Student: The target is a bacterial plasmid stabilization protein, with this sequence: MRLQWSGKALSDLVRLHEFLAAVNKPAAARVVKSLTAATAGLIANPRIGEKREEFEPGEVRRILVGQYEMRYEIVESTVYVLRLWHTREER

The starting binder is: QVRFDDDDDGEDNNEIAQEYMRHMTRIARLEERVLRRASPEDREALEALIERESRRVRRRIRRARSKREVLRELREMIAFLERLERRVARR

In silico complex, binder last:
């Protein structure tokens, strides 16, 4: 399995983390560690997340990483991180 | 339905995400080491200096026009912290 990030997901990562680092540096450091572990976990077990059937025929899933939700898609042998957002601003 | 990156060369986004997370992890570890190794008489001043540089870096990241510019700002923060670590280690 390979890992890819959409441009929107990368922008989500930078903005969400930069905001958290301004108000709670220890929490921001833990989120980075958790995201690193979560993406490595998806490579090993890509179907661990909850399937989002409204995106069919695309295989879109979600997982929780601390205070954030990650939406990702499995396409062949690639996991695409699509979006990242704070759980209090659910979409 | 948005799977593709409009901002970059596609595969660059994963590399950028990984570098971002590595840089933020390194920054957190360097800040901790500098402050842990600092003499009690220097610690408050070093904390203030690090916080000031952190605020400057966050402002530049908010104004960045590309994700590579974000990474450059983080590498400059790392270099700054490495210089502080070398000075603290001389004590």
């Amino acid at each position: 399995m390979r890992l890819q990030w959409s441009g929107k997901a990368l922008s989500d990562l930078v903005r969400l983390h930069e905001f958290l680092a301004a108000v709670n540096k220890p929490a921001a450091a833990r989120v980075v560690k958790s995201l690193t572990a979560a993406t490595a976990g998806l490579i090993a077990n890509p179907r661990i997340g909850e399937k989002r059937e409204e995106f069919e025929p695309g295989e879109v899933r979600r997982i929780l990483v601390g205070q954030y939700e990650m939406r990702y898609e499995i396409v062949e042998s690639t996991v695409y991180v699509l979006r990242l957002w704070h759980t209090r601003e659910e979409r | 339905q948005v799977r593709f990156d409009d901002d970059d060369d596609g595969e660059d986004n994963n590399e950028i995400a990984q570098e971002y997370m590595r840089h933020m992890t390194r920054i957190a570890r360097l800040e901790e080491r500098v402050l842990r190794r600092a003499s009690p008489e220097d610690r408050e001043a070093l904390e203030a200096l690090i916080e000031r540089e952190s605020r400057r870096v966050r402002r530049r990241i908010r104004r960045a026009r590309s994700k590579r510019e974000v990474l450059r700002e983080l590498r400059e923060m790392i270099a700054f912290l490495e210089r502080l670590e070398r000075r603290v280690a001389r004590r």

Where is the site?

Tutor: It spans the target's strand from Leu3 to Trp5 and the helical surface from Gly7 to Thr36. All structures and binding effects here are computed predictions, not measurements.

Student: The first trial makes N14E and R58K. Binder Asn14 hydrogen-bonds to target Leu3's backbone and touches Gln4 and Trp5; binder Arg58 touches target Glu18 and Ala22. Would predicted binding be unaffected?

Tutor: No, it drops sharply. No reliable pose emerges, and neither mutation can be singled out. The start remains the current lead.

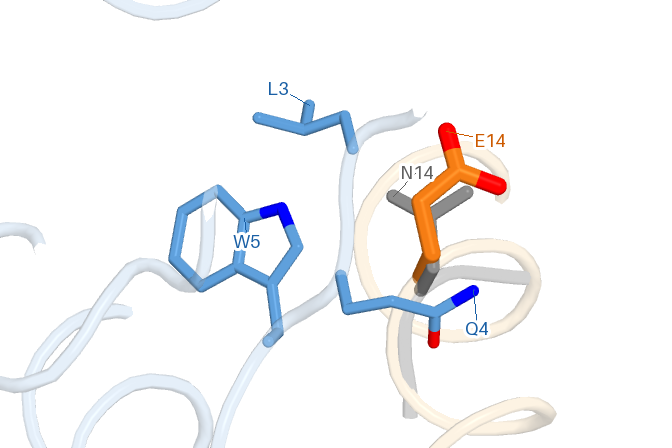
N14E beside target Leu3, Gln4 and Trp5, with the old side chain gray, the new orange and the target blue. The close-ups each come from a single predicted structure, whose polar contacts are dashed; the discussion ignores those that don't recur across predictions.

Student: Binder Ile16 rests on target Leu10, and binder Val70 grazes target Val14. Are I16F and V70I likely to reinforce the interaction?

Tutor: Yes, it is likely reinforced. Phe16 spans target Leu10 and Val14, while Ile70 makes no lasting contact. Binder Phe4 and Asp6 gain target Gly7, and binder Lys67 leaves Leu10. The ring may cover this hydrophobic patch better, though neither mutation is isolated. Both enter the current lead.

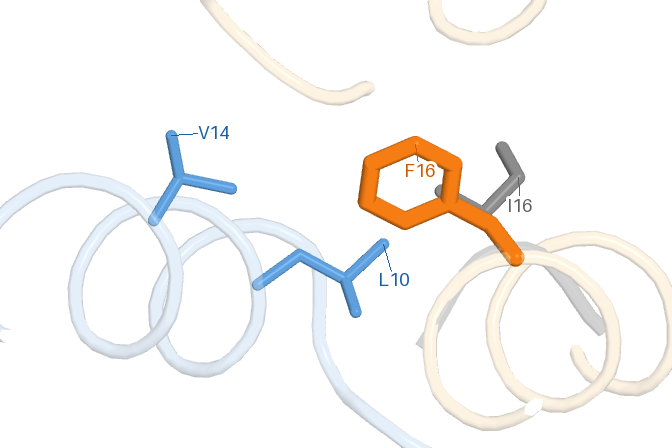
I16F beside target Leu10 and Val14.

Student: Binder Met24 touches target His17 and Val32. Does the model favor or disfavor M24T?

Tutor: It favors it. Thr24 keeps only His17, so the contacts don't explain the gain. M24T is carried forward.

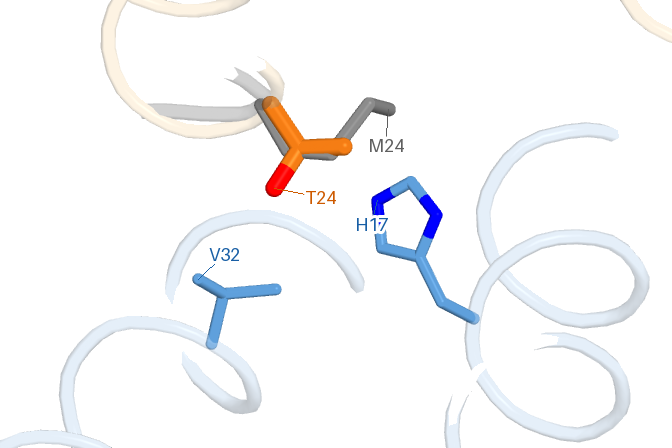
M24T beside target His17 and Val32.

Student: Binder Ala28 just brushes target Ala29. What does A28Y do to predicted affinity?

Tutor: It raises it. Tyr28 hydrogen-bonds to target His17 and lies against Lys25, Ala28 and Ala29, while binder Arg58 gains target Ala21. The ring probably fills space that alanine leaves empty. A28Y joins the current lead.

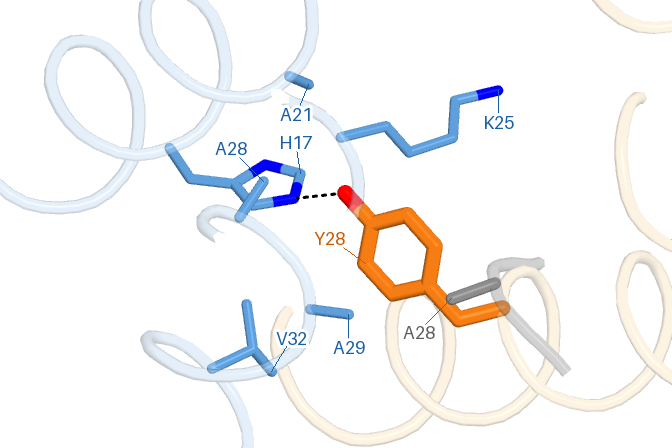
A28Y beside target His17, Lys25, Ala28 and Ala29.

Student: Binder Glu11 makes a backbone hydrogen bond to target Gln4; binder Asn13 bonds to target Trp5's backbone and touches Leu10. Do E11T and N13V improve predicted recognition?

Tutor: No, it worsens. Thr11 loses steady contact, Val13 packs without the hydrogen bond, and binder Asn14 shifts its bond from target Leu3 to Trp5. Disrupted pairing with the strand is a plausible cause. Both are dropped.

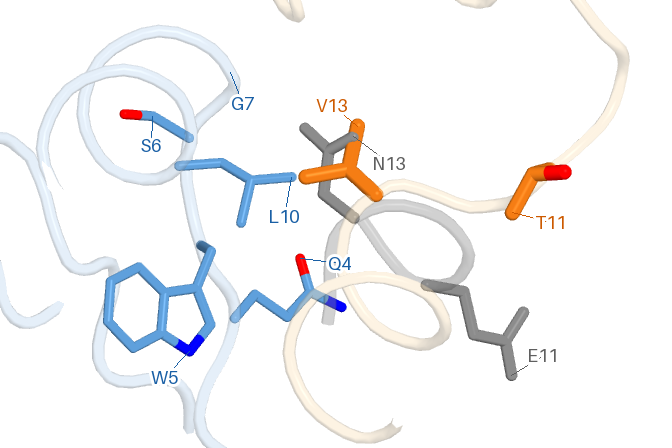
N13V and E11T beside target Gln4, Trp5 and Leu10.

Student: Binder Met21 lies against target Val32 and Leu35. Would M21F leave predicted binding unaffected?

Tutor: Yes, essentially. Phe21 keeps Leu35 and trades Val32 for Trp5 and Leu13, apparently an even hydrophobic exchange. Met21 stays.

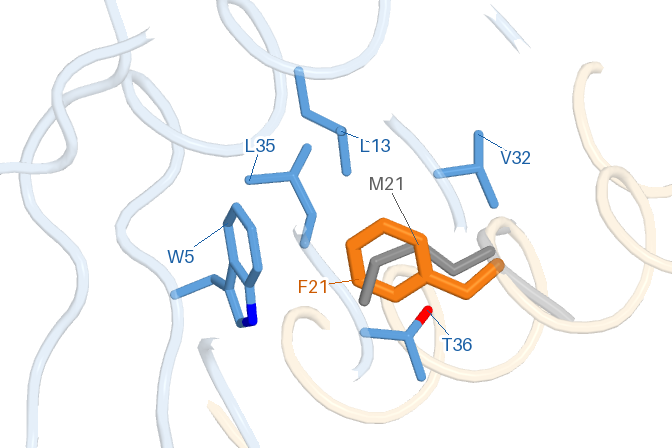
M21F beside target Trp5, Leu13, Val32 and Leu35.

Student: Binder Glu51 forms a salt bridge with target Lys25. Is E51T likely to reinforce the interaction?

Tutor: No, it is likely left as is. Thr51 loses the bridge, which may be dispensable because binder Glu31 also pairs with that lysine. Glu51 stays.

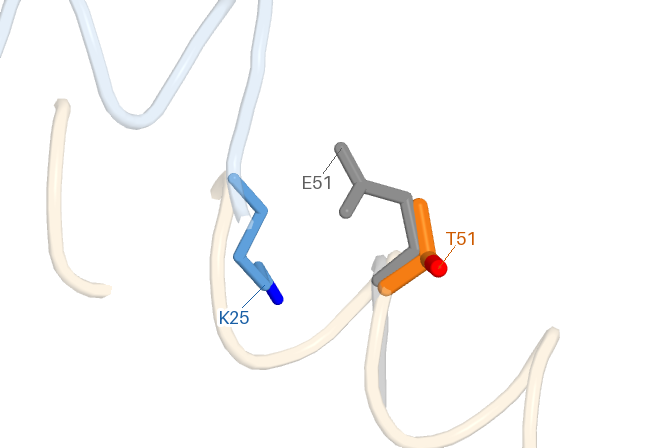
E51T beside target Lys25.

Student: Binder Ala17 touches target Trp5. Binder Tyr20 covers target Leu13, Val14 and His17, hydrogen-bonding to His17 and Glu18. Does the model favor A17R with Y20D?

Tutor: It strongly disfavors them, giving no dependable pose. Either charge could clash with its largely hydrophobic surroundings. Neither is kept.

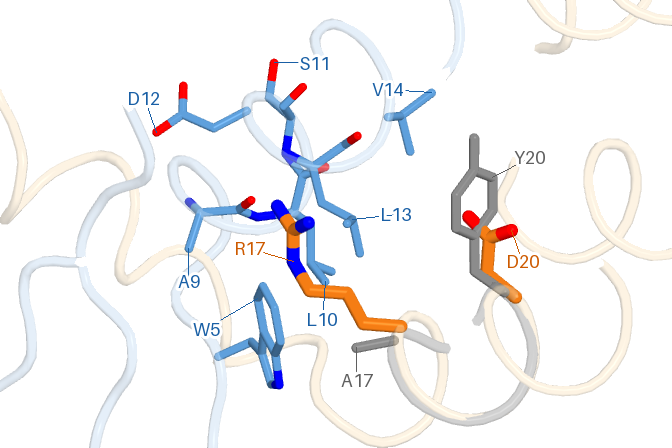
Y20D and A17R, laid onto the earlier design's pose, beside target Trp5, Leu13 and Val14.

Student: What do Y20E and E31F do to predicted affinity, replacing that tyrosine and binder Glu31's bridge to target Lys25?

Tutor: They reduce it greatly, and the pose is uncertain. Losing the ring and putting an acid near target Glu18 could be costly, but E31F may contribute. Both are discarded.

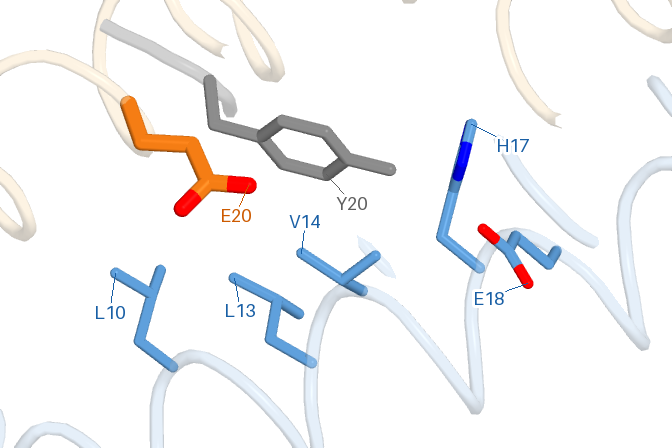
Y20E beside target Leu13, Val14, His17 and Glu18.

Student: Back at binder Met21, against target Val32 and Leu35, does M21Y improve predicted recognition?

Tutor: No, it worsens. Tyr21 leaves Leu35 for Val32 and Lys33, and binder Asn14 loses its packing along the target strand. Since phenylalanine is tolerated, the hydroxyl probably suits this hydrophobic spot poorly. Met21 stays.

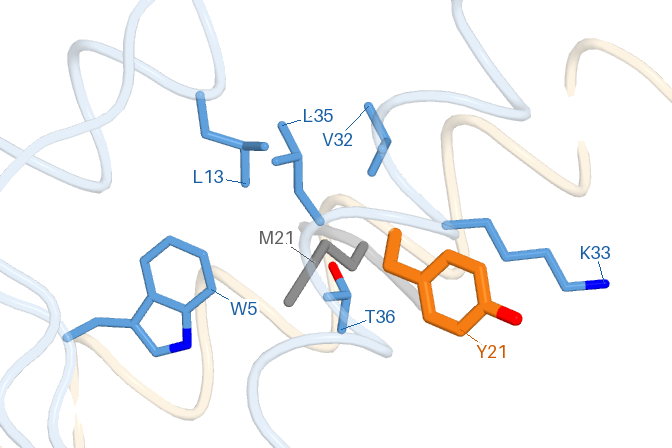
M21Y beside target Val32, Lys33 and Leu35.

Student: Binder Arg58 now touches target Ala21 and Ala22. Would M21Y together with R58Q leave predicted binding unaffected?

Tutor: No, it drops. Tyr21 shifts as before, and Gln58 only skims target Glu18, Ala21 and Ala22. M21Y alone could account for the loss, so neither is adopted.

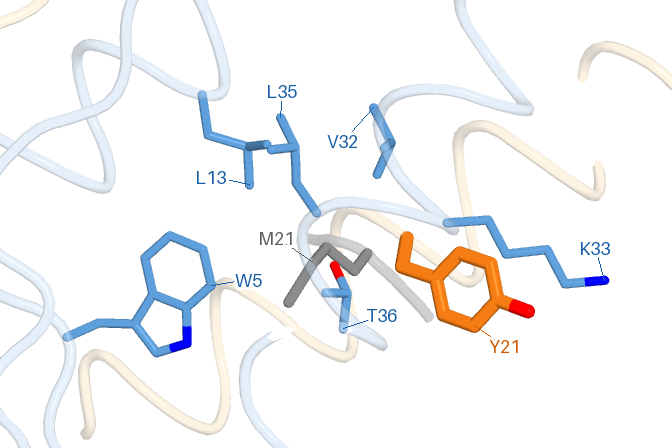
M21Y beside target Val32, Lys33 and Leu35.

Student: Binder Asp8 has no lasting target contact, while binder Tyr20 covers target Leu13, Val14 and His17. Are D8E and Y20R likely to reinforce the interaction?

Tutor: No, it is likely badly undermined. Glu8 stays unengaged. Arg20 bonds to target His17 and forms a salt bridge with Glu18 but loses Leu13, and binder Tyr28 stops packing against His17. Charge pairing seemingly cannot replace the ring, though Y20R isn't isolated. Both are dropped.

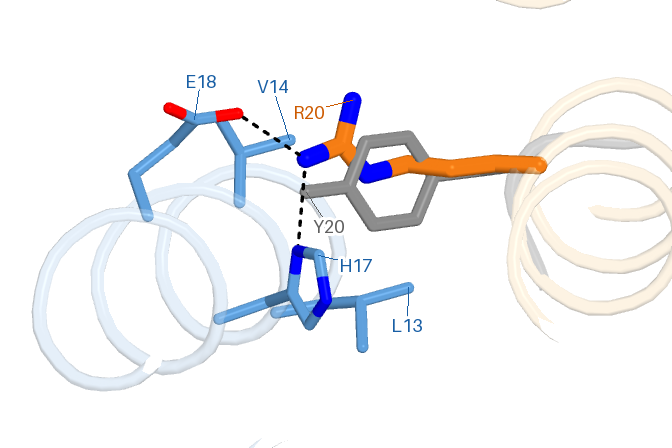
Y20R beside target Leu13, Val14, His17 and Glu18.

Student: Does the model favor or disfavor D8S, at that unengaged binder loop position?

Tutor: Neither. Binder Asp6 picks up a hydrogen bond to target Gly7's backbone, but Ser8 stays clear of the target, which probably explains the indifference. Asp8 stays.

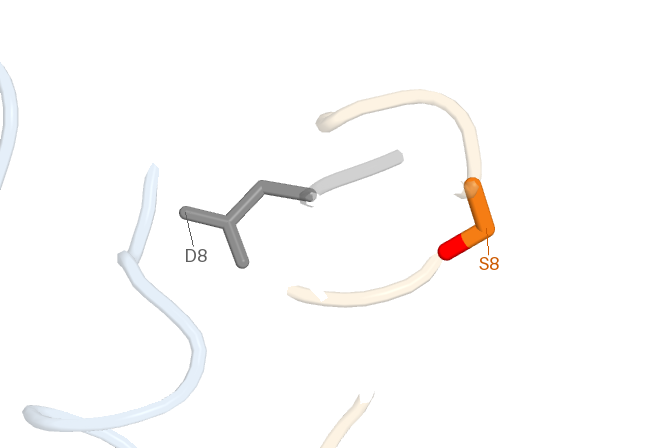
D8S, with the old binder laid onto the new pose and no target residue near enough to draw.

Student: Binder Phe4 lies across target Gly7, Leu10, Ser11 and Val14. What does F4Y do to predicted affinity?

Tutor: It leaves it about the same. Tyr4 covers the same residues, and its hydroxyl seems to add nothing. Phe4 stays.

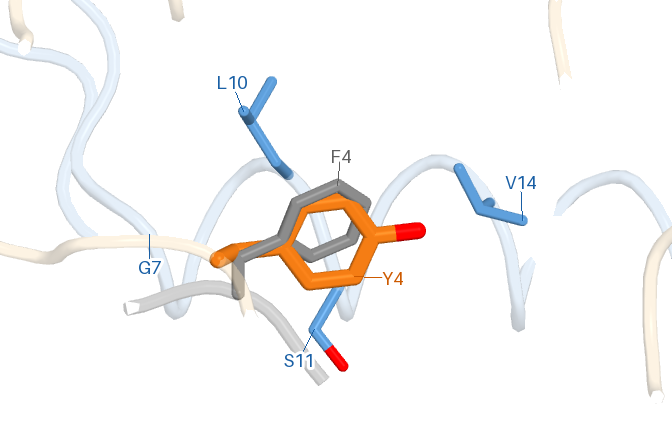
F4Y beside target Gly7, Leu10, Ser11 and Val14.

Student: Binder Asn14 bonds to target Leu3's backbone and touches Gln4 and Trp5. Does N14E alone improve predicted recognition?

Tutor: No, it is essentially unaffected. Glu14 touches Leu3 and hydrogen-bonds to Trp5, perhaps compensating. That casts suspicion on R58K or the pairing in the first trial, although the background now differs. Asn14 stays.

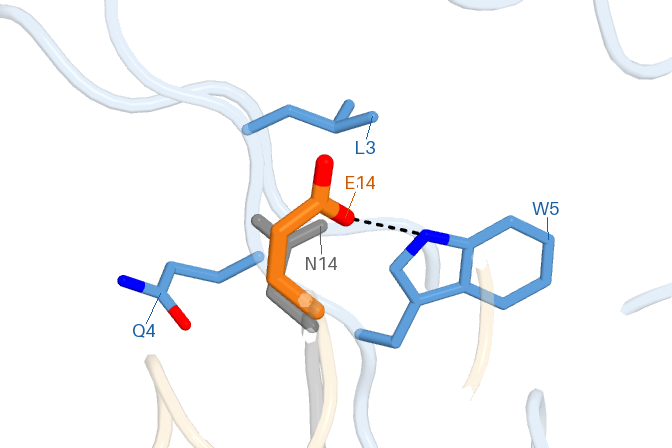
N14E beside target Leu3, Gln4 and Trp5.

Student: Binder Phe4 covers target Gly7, Leu10, Ser11 and Val14; binder Tyr28 engages target His17, Lys25, Ala28 and Ala29. Would F4W with Y28E leave predicted binding unaffected?

Tutor: No, it drops. Trp4 preserves its contacts, but Glu28 retains only Ala29, making the lost tyrosine the likelier cause. Neither is kept.

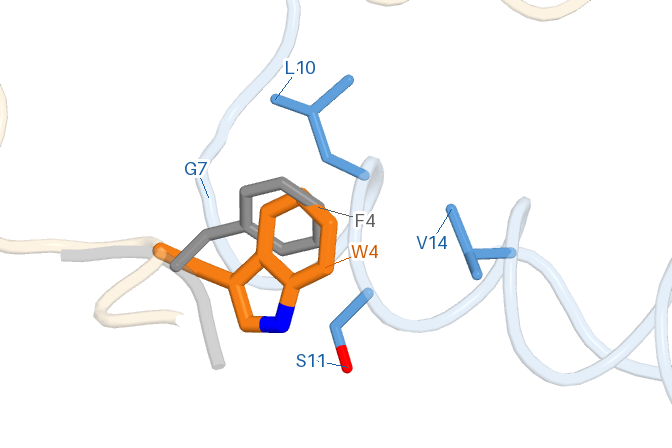
F4W beside target Gly7, Leu10, Ser11 and Val14.

Student: Is Y20H likely to reinforce the interaction, given binder Tyr20's packing and its bonds to target His17 and Glu18?

Tutor: No, it is likely undermined. His20 touches target Leu13 and His17 but loses Val14 and the hydrogen bonds, and binder Met21 leaves target Val32. The smaller ring probably lacks the reach. Tyr20 stays.

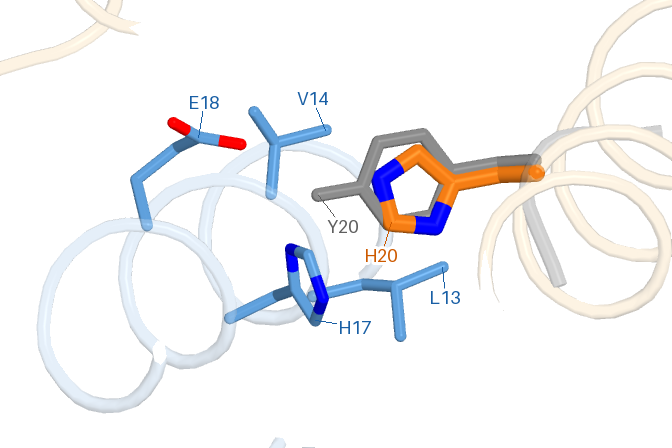
Y20H beside target Leu13, Val14, His17 and Glu18.

Student: Binder Thr25 grazes target Val32. Does the model favor or disfavor T25S?

Tutor: Neither. Ser25 is just as marginal there, so the methyl group seems unimportant. Thr25 stays.

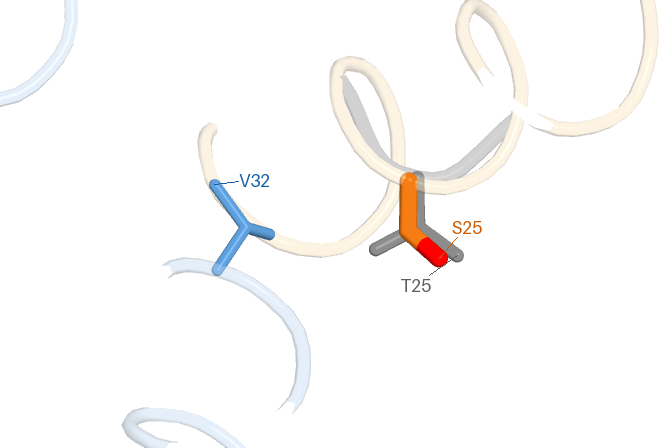
T25S beside target Val32.

Student: Which design is best overall?

Tutor: The current lead, carrying I16F, V70I, M24T and A28Y, is predicted to bind far better than the start, with a confidently modelled interface: QVRFDDDDDGEDNNEFAQEYMRHTTRIYRLEERVLRRASPEDREALEALIERESRRVRRRIRRARSKREILRELREMIAFLERLERRVARR

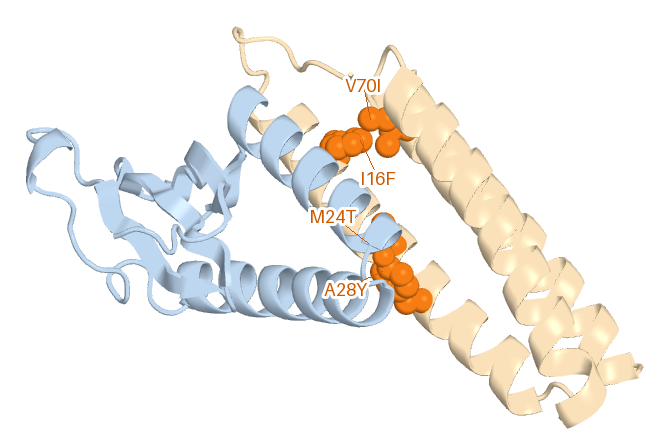
The final complex, with the target pale blue, the binder pale orange and side chains that differ from the start as orange spheres.

Student: What does this target want from a binder?

Tutor: The predictions favor aromatic cover of its helical surface: binder Tyr20 over target Leu13, Val14 and His17, binder Tyr28 between target His17 and Ala29, and rings at binder positions 4 and 16 over target Leu10 and Val14. They also favor methionine or phenylalanine at binder position 21 and threonine over methionine at 24. Hydrogen bonds from binder positions 11, 13 and 14 appear to secure the target strand, whereas binder Asp8, Thr25 and Glu51 each tolerate the substitution tried.

The predictions argue against histidine at binder position 20 and tyrosine at 21. Charges at 17, 20 or 28 also look best avoided, though that evidence comes only from paired mutations.